# Fitting a nanobody to an Acidocella surface antigen domain

The site on the surface antigen domain-containing protein of Acidocella aminolytica posed a mixed chemical problem. Aromatic and aliphatic side chains lay among polar groups, so a binder had to cover greasy surface while replacing the hydrogen bonds those groups made with water. No measurements entered this work; every structure and outcome was predicted.

Target: MSGIPTGVMTSGDWSAFQAAAQKLLGEMPSTLGQHQDWKGPSGASGTLTIERIYEKDDMPCRTLGSVFNTKTNPGTYQYKLNMCRDSKGEWKILS

Starting nanobody: DVQLVESGGGSVQAGGSLRLSCAASGRTSSILPMAWFRQAPGKEREFVVAIFLLVGLTSYADSVKGRFTISVDNAKDTVYLQMNSLKPEDTAVYYCAAQVLILGPGAKTLYWGLGTQVTVSS

Numbering is sequential along each chain, and all substitutions are in the binder.

## 1. S30N and M34V

In the presence of S30N and M34V, predicted binding appeared diminished relative to the start. In CDR1, Ser30 had hydrogen-bonded to the backbone of target Ile93, while Met34 had no steady contact. The variant could not be placed reliably, leaving the loss unexplained, and was dropped.

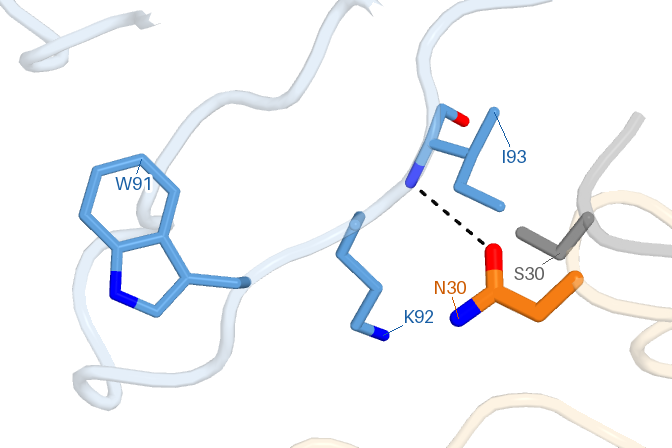
S30N near target Trp91, Lys92 and Ile93, with the old side chain gray, the new one orange and target residues blue. In every panel, a dashed line is a polar contact in that particular model; the text counts only contacts that most of the models share.

## 2. Q99G and A107S

According to the prediction, Q99G and A107S made the binder far worse at holding the target. In CDR3, Gln99 had lain against target Gly3 and Ile4, hydrogen-bonding to the latter's backbone; Ala107 only grazed target Glu90. No dependable pose emerged, perhaps because glycine removed those contacts and loosened the loop. The starting design stayed.

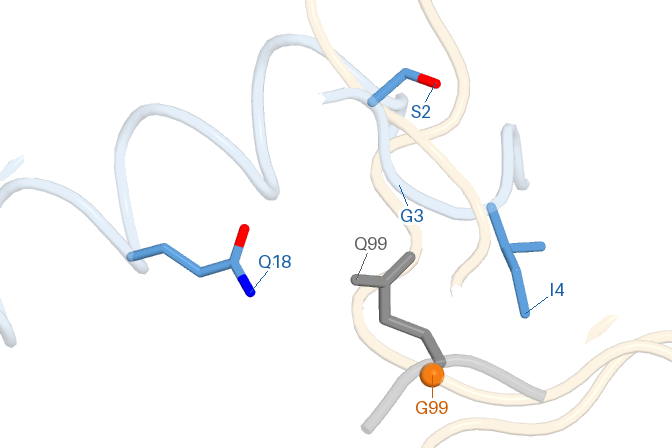
Q99G, overlaid on the earlier pose, near target Gly3 and Ile4.

## 3. S30N and P33E

When S30N and P33E were introduced, predicted binding improved. Asn30 kept the hydrogen bond to target Ile93 and added packing there. Also in CDR1, Pro33 had rested on target Ile4 and Trp14; Glu33 lay against Val8 and Trp14, hydrogen-bonding to the Val8 backbone and to Trp14. Its carboxylate plausibly satisfied donors that proline could not, although neither substitution was tested alone.

Elsewhere, the binder gained a hydrogen bond to target Gln18 and lost one to Gly7. This became the best design so far.

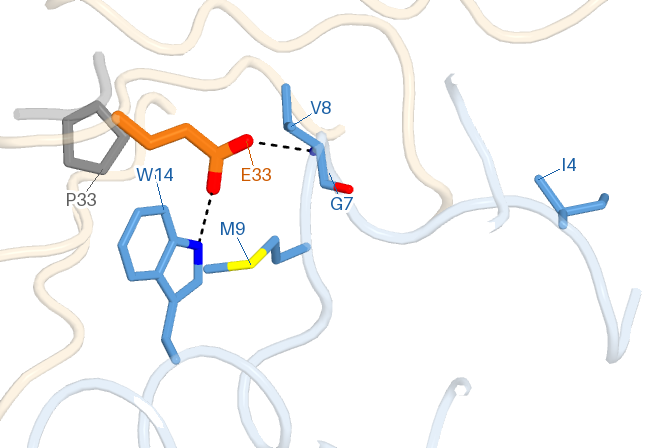
P33E beside target Ile4, Val8 and Trp14.

## 4. F52K and L103F

F52K and L103F were assessed; the modelled binder greatly underperformed the best design so far. Phe52 in CDR2 had contacted target Val8, Trp14, Phe68 and Tyr79, and Leu103 in CDR3 had met target Ala21, Gln22 and Trp91. The new pose was uncertain; burying lysine or crowding in a ring could each have been costly.

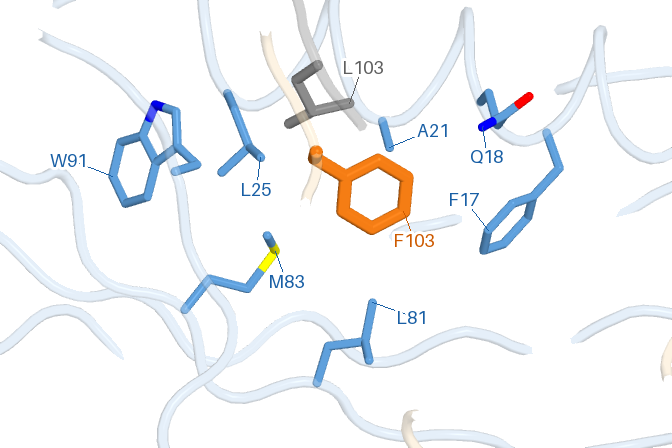
L103F near target Ala21, Met83 and Trp91.

## 5. S29G and L103D

With S29G and L103D present, computed binding appeared sharply diminished. Ser29 in CDR1 had only brushed target Ile93, so the likelier cause was a charge replacing Leu103 beside target Ala21 and Trp91. No reliable structure was available to confirm this.

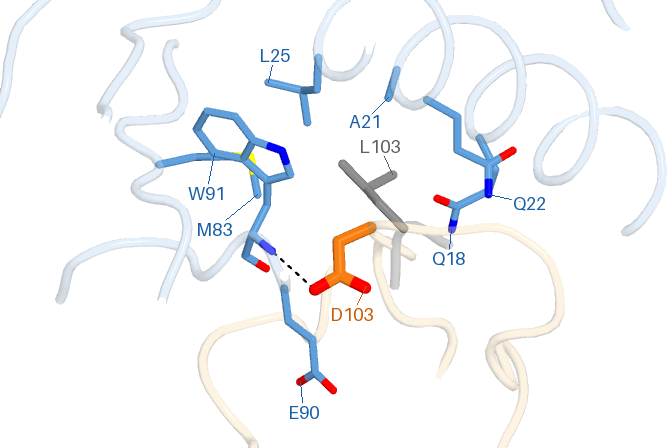
L103D near target Ala21, Gln22 and Trp91.

## 6. F52N and L103Y

In the prediction, F52N and L103Y left the binder much worse at holding the target. Asparagine removed the ring that had met target Trp14, Phe68 and Tyr79, while tyrosine may have been too large for leucine's place by target Trp91. The binding geometry remained unresolved.

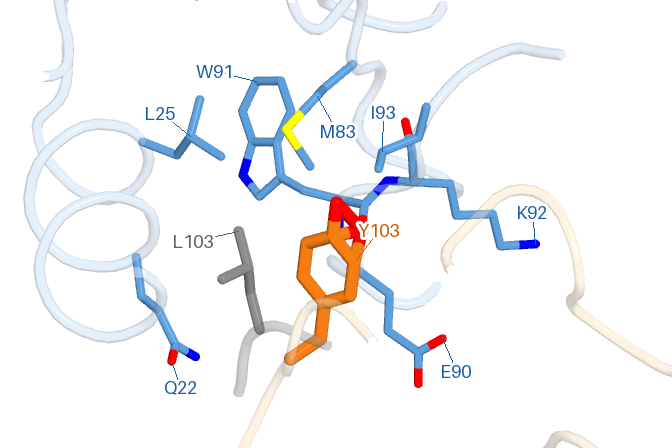
L103Y near target Gln22, Met83 and Trp91.

## 7. F52D and L54R

Once F52D and L54R were introduced into CDR2, predicted binding improved greatly. Asp52 retained only the contact with target Val8. Leu54 had touched target Tyr79 and Leu81; Arg54 lay against Phe68 and Tyr79 and hydrogen-bonded to Tyr79. Binder Val55 also reached target Tyr77, and binder Leu103 reached target Met83.

Arginine's flat, cationic end suits aromatic rings, and the nearby aspartate may have balanced its charge. The gain belonged to the pair, and both were carried forward.

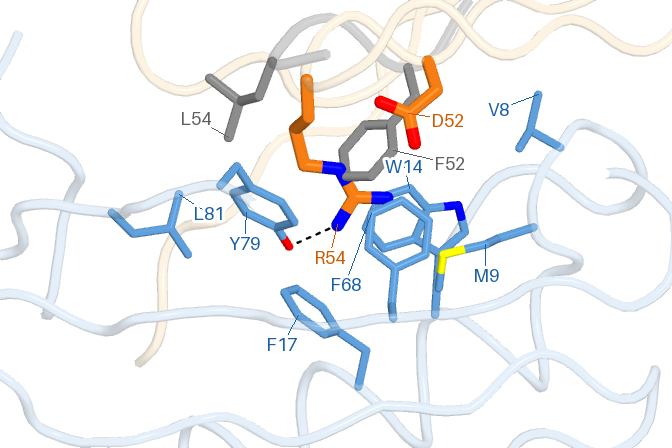
L54R and F52D among target Val8, Trp14, Phe68 and Tyr79.

## 8. E33Q and R54L

E33Q and R54L were evaluated; the modelled binder fell far below the best design so far. Gln33 still hydrogen-bonded to target Trp14, but its backbone partner shifted from Val8 to Met9. Leu54 touched target Tyr79 without arginine's hydrogen bond or Phe68 contact. Those losses, or the removal of either charge, could explain the decline.

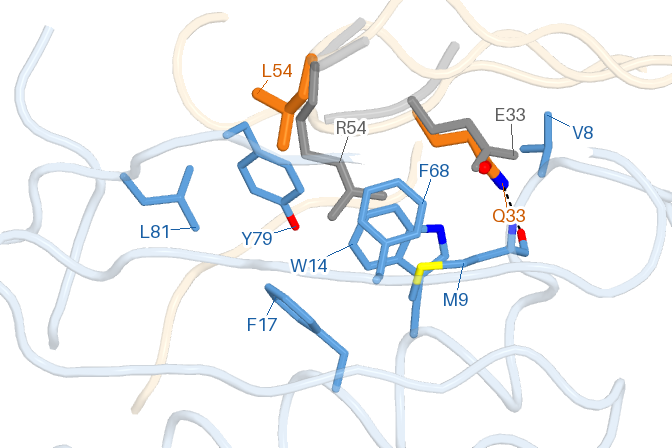
E33Q and R54L near target Met9, Trp14, Phe68 and Tyr79.

## 9. S59G and L103Y

In the presence of S59G and L103Y, predicted binding appeared greatly diminished. Ser59 in CDR2 had rested on target Gly7 and Val8. Leu103 had nestled among target Gln18, Ala21, Gln22, Met83 and Trp91, sharing a backbone hydrogen bond with Trp91. The pose was uncertain, but a second loss involving tyrosine suggested limited room there.

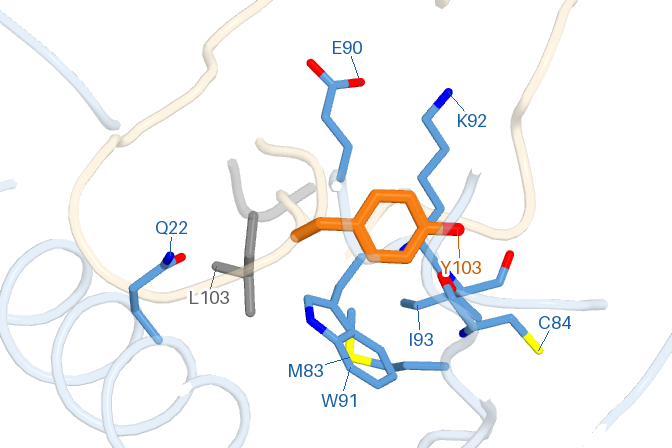
L103Y, overlaid on the earlier pose, near target Gln22, Met83 and Trp91.

## 10. N30S and V55I

According to the prediction, N30S and V55I made the binder worse at holding the target. Ser30 lost asparagine's hydrogen bond and merely skimmed target Lys92 and Ile93. Ile55 met target Phe68 and Tyr77 as valine had, making position 30 the likelier cause, even though binder Leu32 gained contact with target Ile93.

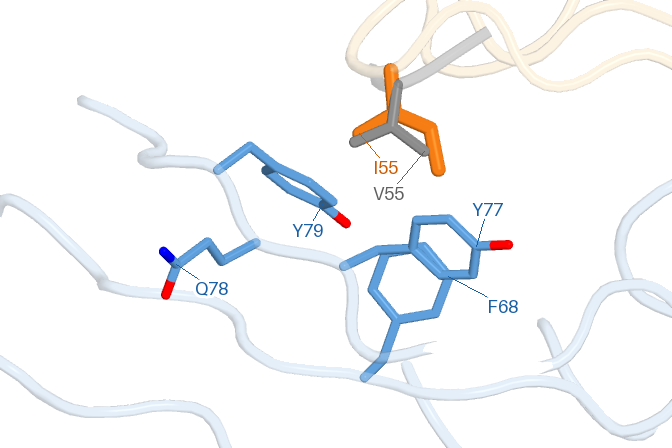
V55I beside target Phe68 and Tyr77.

## 11. L103F and L110V

When L103F and L110V were introduced into CDR3, computed binding weakened greatly. Phe103 reached target Leu25 but lost the Gln18 contact and the backbone hydrogen bond with Trp91. Neighbouring binder Ile102 left target Glu90 and Lys92, its backbone bonding to Gln18 instead. Val110 lost only a faint touch on target Met1, so the ring probably did the damage by displacing the loop.

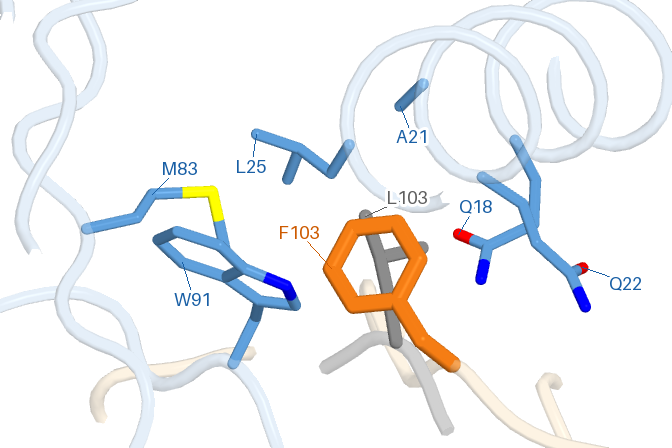
L103F among target Ala21, Leu25, Met83 and Trp91.

## 12. D52S and L57Y

D52S and L57Y were assessed; the modelled binder trailed the best design so far by a wide margin. In CDR2, Asp52 had touched target Val8, and Leu57 had fitted among target Val8, Phe68, Asn73 and Tyr77. Without a trustworthy pose, crowding by tyrosine and lost charge balance for binder Arg54 both remained conjectures.

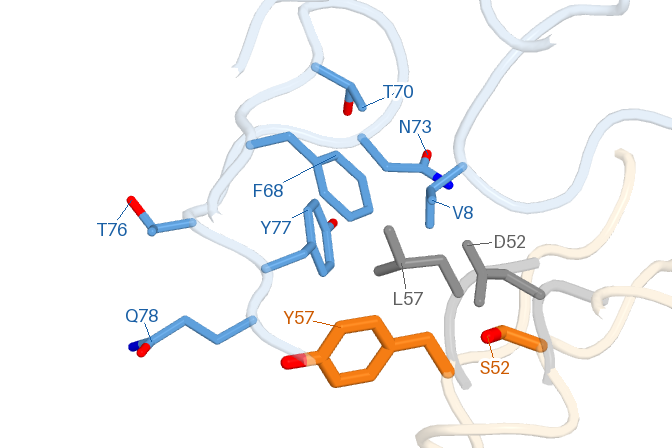
L57Y and D52S near target Val8, Phe68, Asn73 and Tyr77.

## 13. R54A and L101M

With R54A and L101M present, predicted binding appeared much diminished. Alanine was too short to reproduce arginine's interactions with target Phe68 and Tyr79. In CDR3, flexible methionine may have fitted target Phe17, Met83 and Ile93 less snugly than Leu101. The complex could not be modelled with confidence.

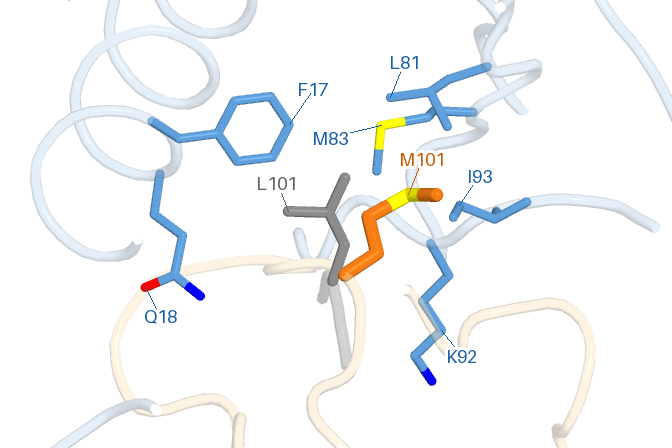
L101M, overlaid on the earlier pose, near target Phe17, Met83 and Ile93.

## 14. R54F and L110T

By the prediction, R54F and L110T made the binder far worse at holding the target. No clear pose formed. Since binder Leu110 had scarcely met target Met1, the result suggested that a plain ring could not replace arginine's charge and hydrogen bond beside target Tyr79.

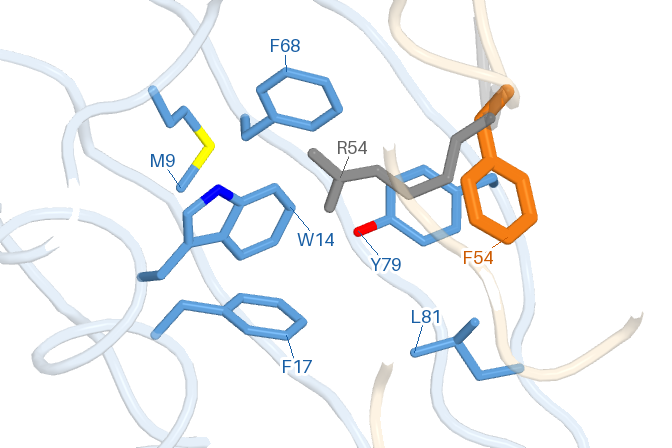
R54F near target Trp14, Phe68 and Tyr79.

## 15. M34V and T109N

When M34V and T109N were introduced, predicted binding improved. In CDR3, Asn109 settled against target Gln18, which threonine had only grazed, perhaps because its amide reached farther. Val34, like methionine, made no steady contact, though an indirect effect on CDR1 remained possible. Both substitutions were kept.

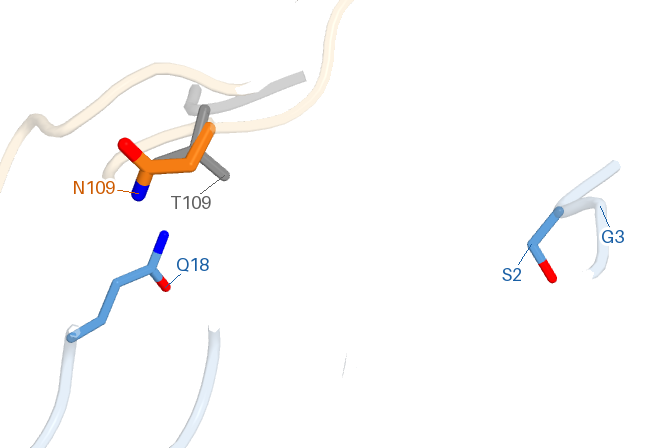
T109N near target Ser2, Gly3 and Gln18.

## 16. E33Y and I102F

E33Y and I102F were evaluated; the modelled binder greatly underperformed the best design so far. Glu33 had hydrogen-bonded to target Trp14 and the backbone of Val8 and Met9, a network tyrosine was unlikely to reproduce. Ile102 had leaned on target Glu90 and Lys92. The pose was uncertain, and either substitution could have been responsible.

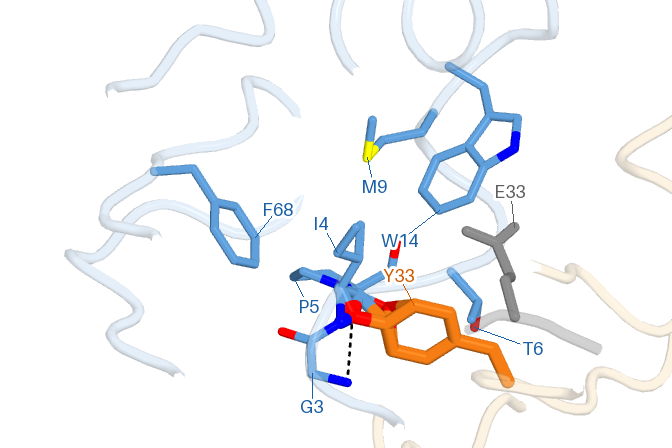
E33Y near target Ile4, Met9 and Trp14.

## What the predictions favored

The best design overall was variant 15, carrying S30N, P33E, M34V, F52D, L54R and T109N. It was predicted to bind far better than the start, with a confidently modelled interface.

Final nanobody: DVQLVESGGGSVQAGGSLRLSCAASGRTSNILEVAWFRQAPGKEREFVVAIDLRVGLTSYADSVKGRFTISVDNAKDTVYLQMNSLKPEDTAVYYCAAQVLILGPGAKNLYWGLGTQVTVSS

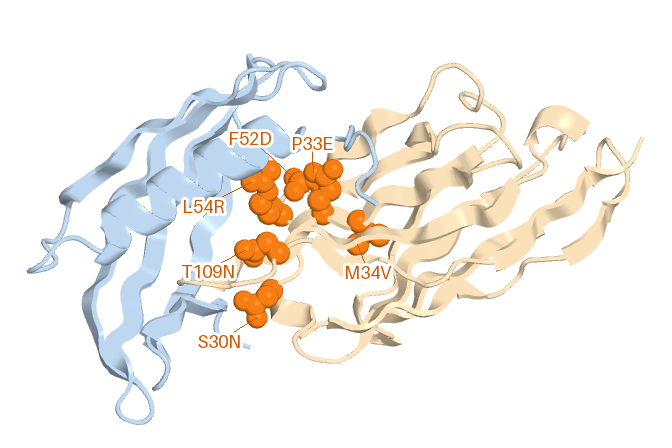
The final complex, with the target pale blue, the binder pale orange and side chains differing from the start as orange spheres.

The predictions favored well-placed polar groups on the binder: Glu33 bonding to target Val8, Met9 and Trp14, Asn30 bonding to the target Ile93 backbone, and Arg54, accompanied by Asp52, against target Trp14, Phe68 and Tyr79. Asn109 may have helped at target Gln18.

Aliphatic binder residues supplied much of the packing: Val55 and Leu57 around target Phe68 and Tyr77, Leu101 against target Phe17, Met83 and Ile93, and Leu103 by target Ala21 and Trp91, with its backbone hydrogen bond intact.

The predictions disfavored every variant that put a ring or aspartate at binder position 103, or that replaced Glu33, Asp52 or Arg54. Because substitutions always came in pairs, these preferences for individual positions remained inferences.